User: The target is a DUF2442 domain-containing protein from Alphaproteobacteria.

Target sequence: MLTKVTSLRKLDGFQLSVRFADGSEGVHDFAEMVREPGPLTEPLRDEAYFARVFLEFGAPTWPNGFDIAPEWLRREMSAAGELGHVAAE

Starting nanobody, numbered sequentially rather than by an antibody scheme: QVQLVESGGGVVQPGRSLRLSCAASGFISSIDRMGWYRQAPGKQRELVARIYIGDGRTNYADSVKGRFTISRDNSKNTMYLQMNSLKPEDTAVYYCAAKEAGRYGSASVYWGQGTQVTVSS

All structures and binding outcomes here are computed predictions, not laboratory measurements.

Is R57S/R103K likely to strengthen binding?

Model: No, it probably weakens it. In the starting design, our reference, CDR2 Arg57 rests against target Phe57, while CDR3 Arg103 grazes target Ala69 and Trp72. The variant has no reliable pose. Serine may be too short to cover Phe57, but either edit could be responsible.

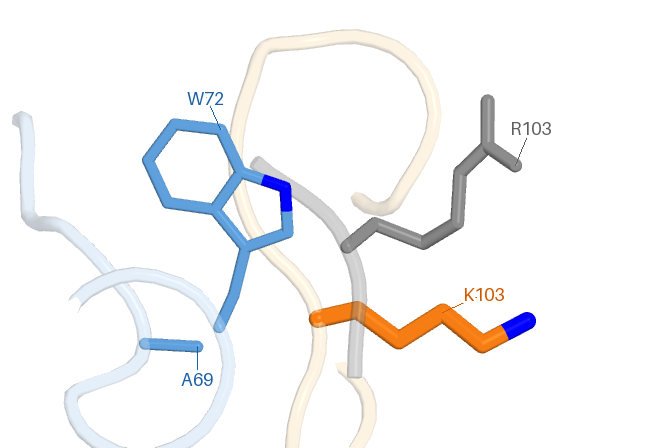
R103K near target Ala69 and Trp72, with the old side chain gray, the new one orange and target residues blue. In every panel, a dashed line is a polar contact in that particular model; a bond that most other predictions lack is treated as absent in the text.

User: Is it correct to say that R33I/A101P outperforms the reference?

Model: No, it is predicted to underperform. CDR1 Arg33 forms a salt bridge with target Asp67, which isoleucine cannot make. Binder Ala101 has no stable contact, though proline could restrict CDR3. The new pose is too uncertain to distinguish these explanations.

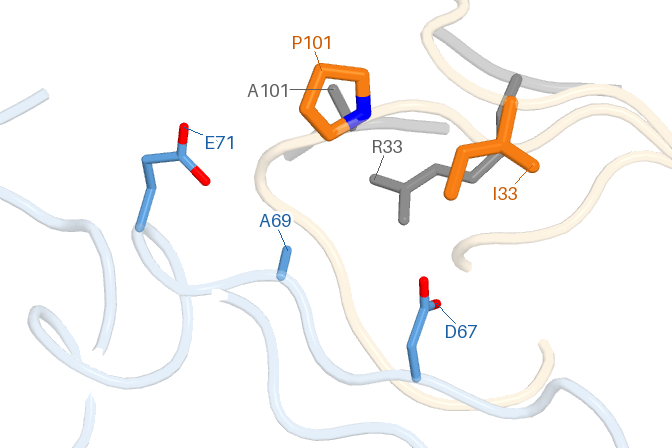
R33I/A101P with target Asp67, Ala69 and Glu71.

User: Does R33Y/K99H hurt binding?

Model: No, predicted binding is essentially unchanged, and the reference stays. Binder Arg33 and Lys99 both form salt bridges with target Asp67, and Lys99 also hydrogen-bonds to its backbone. After the edits, Tyr33 hydrogen-bonds to Asp67 and lies against it, His99 makes no lasting contact, and binder Arg50 loses its salt bridge with target Glu56. Tyrosine's contacts may offset the losses.

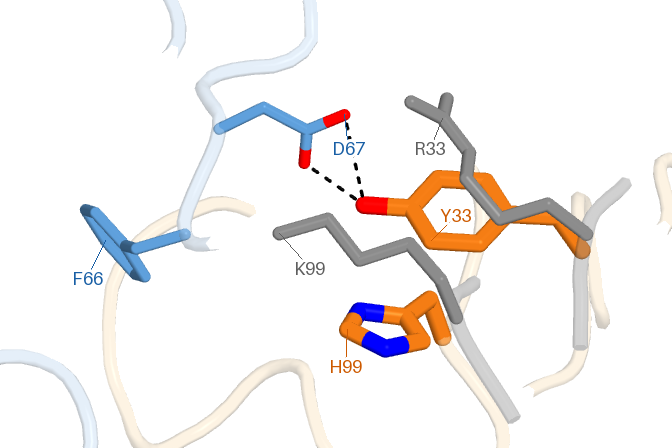
R33Y/K99H with target Phe66 and Asp67.

User: Should I expect R57Y to leave binding intact, or change it?

Model: Expect a change for the better, making this design the reference. Like the arginine, Tyr57 sits against target Phe57, and an aromatic ring plausibly suits that partner better. Binder Asp55 now meets Phe57 too, and framework Tyr37 gains contact with target Gly65.

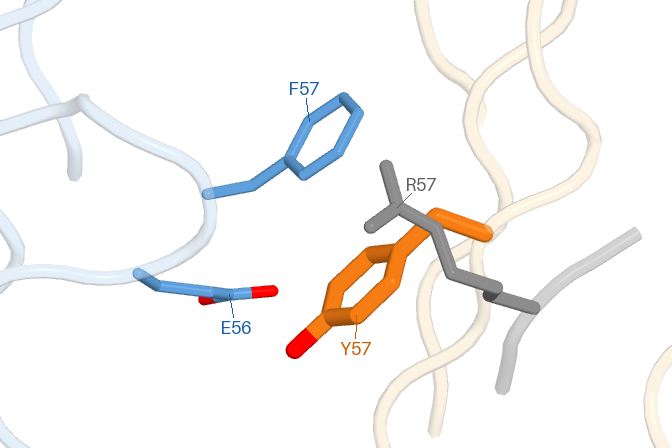
R57Y with target Glu56 and Phe57.

User: Is A107S tolerated without loss of affinity?

Model: No, predicted affinity falls. Either residue at this CDR3 position only brushes target Glu36, so the local contacts don't explain it. Elsewhere, packing is lost between binder Tyr37 and target Gly65, and between binder Lys99 and target Asp67.

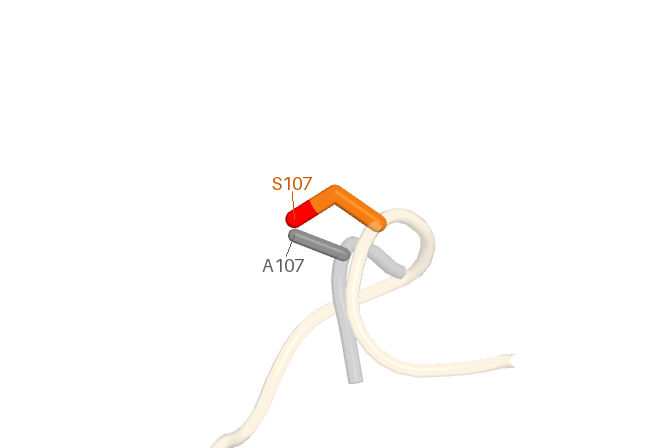
A107S, with no target residue close enough to draw.

User: Tighter or looser binding after R33A?

Model: Much looser, by prediction, with no dependable pose. Alanine cannot keep arginine's salt bridge to target Asp67. Since the edit comes alone, it suggests that a polar contact here matters.

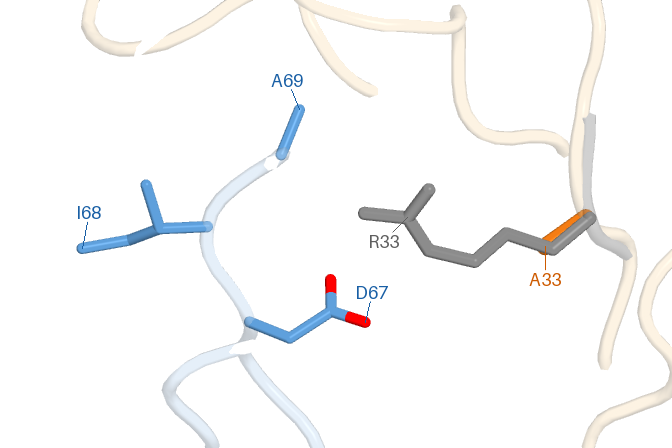
R33A laid onto the earlier design's pose, with target Asp67, Ile68 and Ala69.

User: Is D55G/G102S likely to strengthen binding?

Model: No, it probably weakens it greatly. In the reference, binder Asp55 lies against target Phe57, and Gly102 skims target Trp72 and Arg75. The variant cannot be placed with confidence. Removing a contacting side chain or losing glycine's flexibility in CDR3 could each be costly.

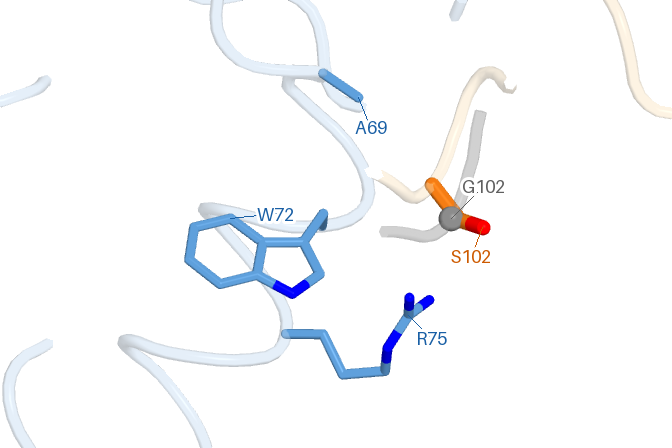
G102S with target Ala69, Trp72 and Arg75.

User: Is it correct that D32H/Y104L outperforms the reference?

Model: No, it is predicted to fall far behind. CDR1 Asp32 sits near the like charge of target Glu71, while CDR3 Tyr104 nestles against target Met33, Ile68 and Trp72. No convincing pose emerges after the edits. Losing the tyrosine ring may outweigh any relief of repulsion, though histidine could also be at fault.

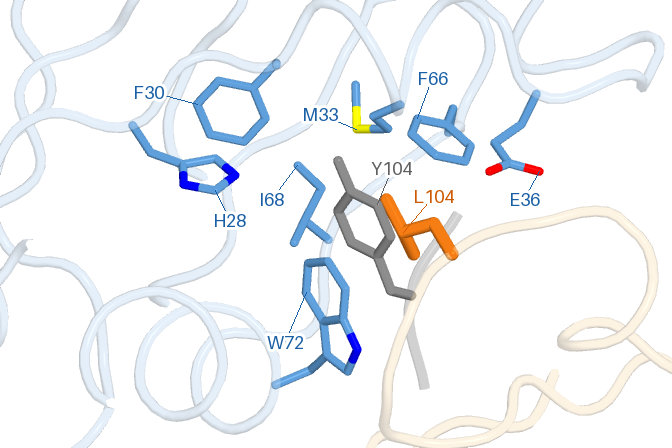
Y104L with target residues including Met33, Ile68 and Trp72.

User: Does D55E hurt binding?

Model: No, it is predicted to help, and it joins R57Y in the reference. Glu55 keeps aspartate's contact with target Phe57, and its extra methylene may let it fit more comfortably. Binder Tyr52 regains a hydrogen bond to target Glu56 seen in the starting design, although binder Lys99 loses packing against target Asp67.

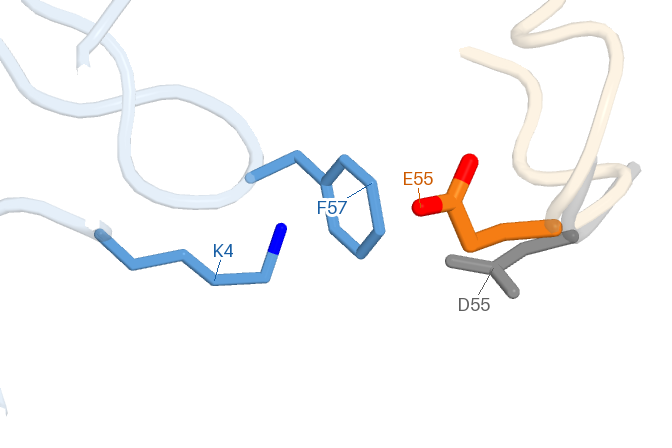
D55E with target Lys4 and Phe57.

User: Should I expect Y52K/Y104H to leave binding intact, or change it?

Model: Expect a large change for the worse. Binder Tyr52 hydrogen-bonds to target Glu56 and leans on Phe57, while binder Tyr104 covers target Met33 and Trp72. Lysine and histidine may suit these largely nonpolar patches poorly, but there is no trustworthy pose, and neither edit is tested alone.

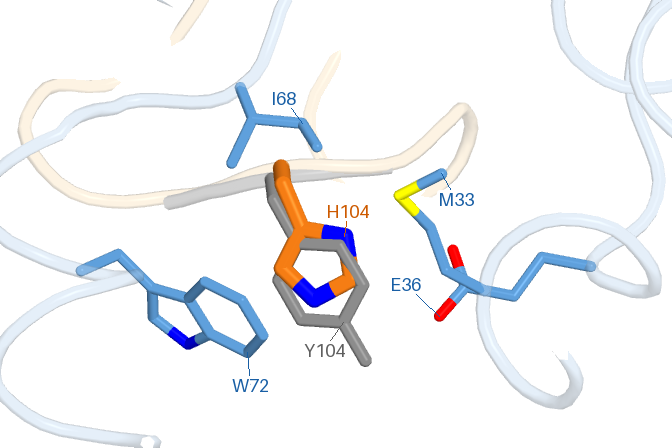
Y104H with target Met33, Glu36, Ile68 and Trp72.

User: Is Y104R/A107M tolerated without loss of affinity?

Model: Yes, with predicted affinity about the same, so the reference stays. Arg104 keeps tyrosine's contact with target Trp72 and trades target Met33 for a salt bridge with Glu36, possibly an even exchange. Met107 loses alanine's light touch on Glu36, while binder Ser106 gains a hydrogen bond there. Binder Tyr52 and Lys99 add packing against target Glu56 and Asp67, respectively.

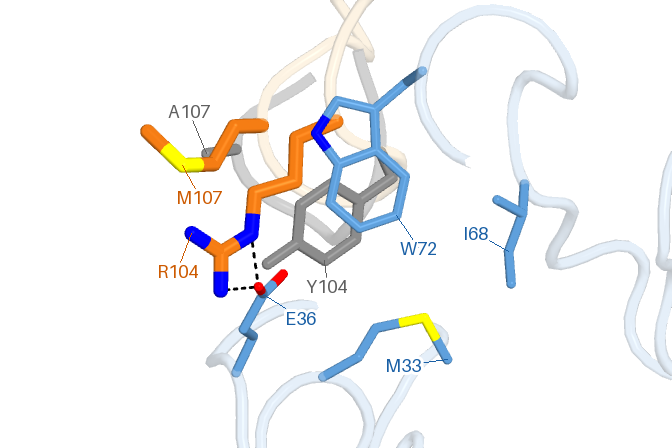
Y104R/A107M with target Met33, Glu36, Ile68 and Trp72.

User: Tighter or looser binding after S108L?

Model: Far looser, as modelled. Neither serine nor leucine at this CDR3 position touches the target consistently, so the contacts offer no explanation. An effect on loop shape is one possibility.

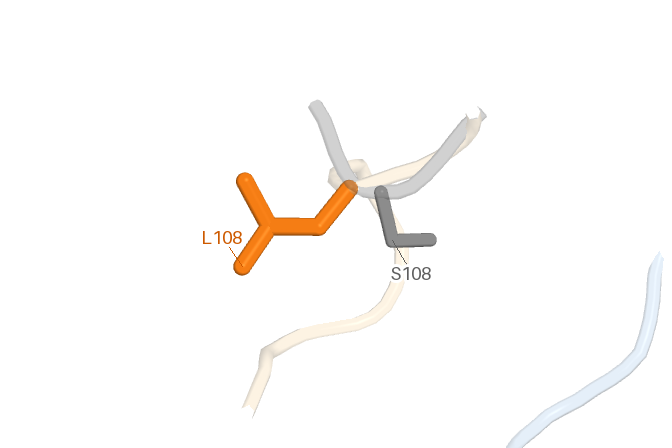
S108L, with no target residue near enough to show.

User: Is R33M likely to strengthen binding?

Model: No, it probably weakens it sharply, and the pose becomes uncertain. Methionine has much of arginine's length but cannot form its salt bridge with target Asp67. Together with the alanine, isoleucine and tyrosine designs, this suggests that binder position 33 needs a hydrogen-bond donor.

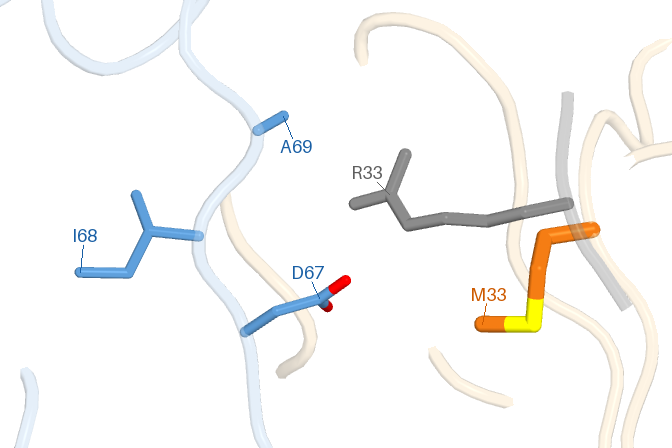
R33M with target Asp67, Ile68 and Ala69.

User: Is it correct to say that Y57S outperforms the reference?

Model: No, it is predicted to underperform by a wide margin, with no reliable pose. The edit removes the ring that lies against target Phe57. Arginine and tyrosine both reach that residue, whereas serine is probably too small.

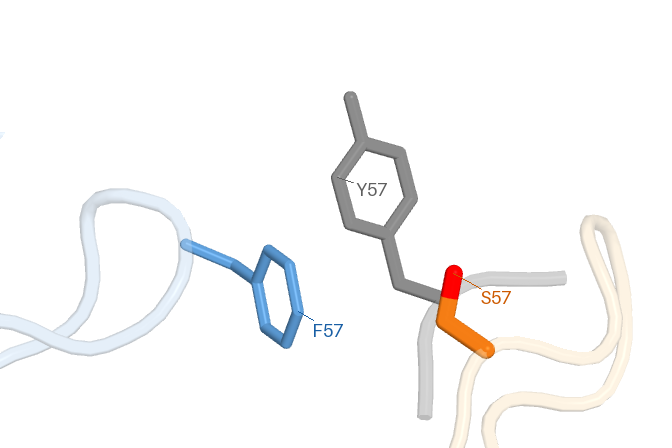
Y57S with target Phe57.

User: Does S106L hurt binding?

Model: Yes, it hurts predicted binding. CDR3 Ser106 lightly touches target Glu36, Pro37, Gly38, Thr41 and Phe66. Leucine instead settles against target Met33 and Trp72. Despite that hydrophobic contact, its bulk may push the loop out of a better position.

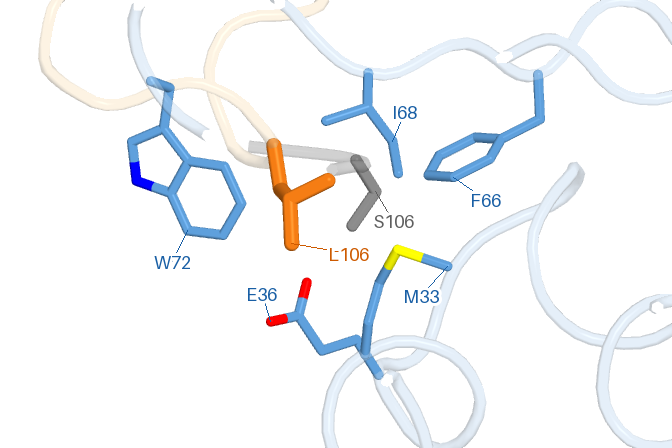
S106L, with the old binder laid onto the new pose, near target Met33, Glu36, Phe66, Ile68 and Trp72.

User: Should I expect Y52D/G102L to leave binding intact, or change it?

Model: Expect it to become much worse. Asp52 loses tyrosine's hydrogen bond to target Glu56 and its contact with Phe57, and may be repelled by the glutamate. Binder Glu55 also lets go of Phe57. Leu102 merely grazes target Trp72 and Arg75, where glycine's backbone hydrogen-bonds to Arg75. Both edits may contribute.

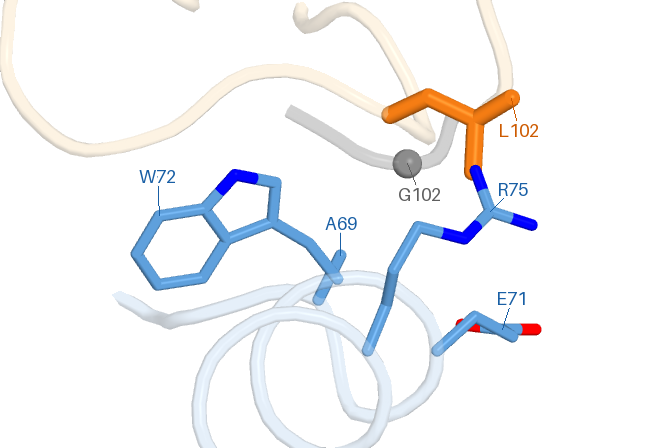
G102L with target Ala69, Glu71, Trp72 and Arg75.

User: Is S106A/A107S tolerated without loss of affinity?

Model: Yes, and predicted affinity even improves, so this becomes the reference. Both positions go from glancing contacts to backbone hydrogen bonds with target Glu36, suggesting a better-seated loop. A107S alone is unfavorable in an earlier reference and S106A is never tried alone, so the credit belongs to the pair.

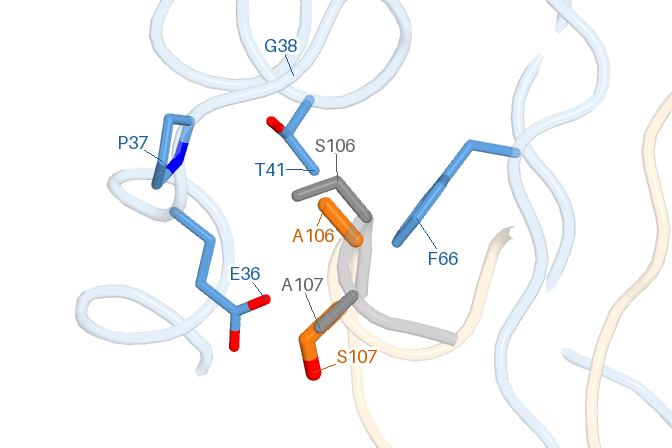
S106A/A107S with target Glu36, Pro37, Gly38, Thr41 and Phe66.

User: Which design is best overall?

Model: The one carrying D55E/R57Y/S106A/A107S. It is predicted to bind far better than the start, with moderate confidence in its modelled interface.

Final sequence: QVQLVESGGGVVQPGRSLRLSCAASGFISSIDRMGWYRQAPGKQRELVARIYIGEGYTNYADSVKGRFTISRDNSKNTMYLQMNSLKPEDTAVYYCAAKEAGRYGASSVYWGQGTQVTVSS

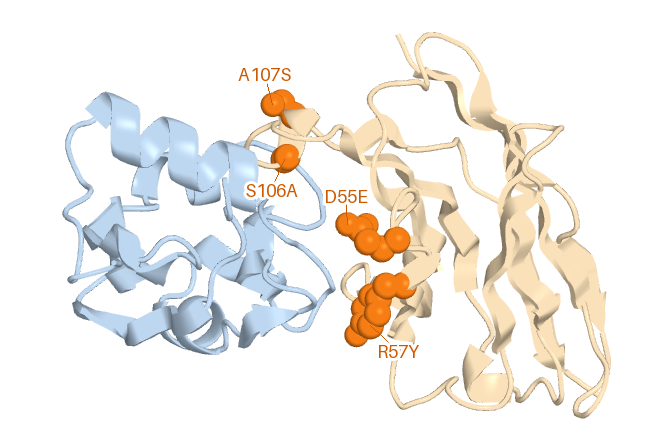
The final complex, with the target pale blue, the binder pale orange and side chains that differ from the start as orange spheres.

User: What does this target want from a binder?

Model: The predictions favor positive charges and hydrogen-bond donors facing its acidic residues. Binder Arg33, Arg50 and Lys99 pair with target Asp67, while binder Arg50, Tyr52 and Asn59 engage target Glu56. Around target Phe57, they favor side chains large enough to cover the ring: binder Tyr52, Glu55 and Tyr57.

In CDR3, they favor a large residue at 104 against target Trp72, either tyrosine or, alongside A107M, arginine. Small residues accompany the backbone hydrogen bonds, from binder Gly102 to target Arg75 and from binder Ala106 and Ser107 to target Glu36.

The framework contributes too, although no edit tests it. Binder Tyr37, Gln44, Arg45 and Trp111 cover the target's Pro39, Leu40 and Pro43 patch, and binder Leu47 makes a backbone hydrogen bond with target Asn64.

The predictions disfavor nonpolar residues at binder position 33, serine at 57, leucine at 106 or 108, and A107S by itself. Charged residues at 52, replacements for Gly102, and leucine or histidine at 104 also look risky, though that evidence comes only from paired edits.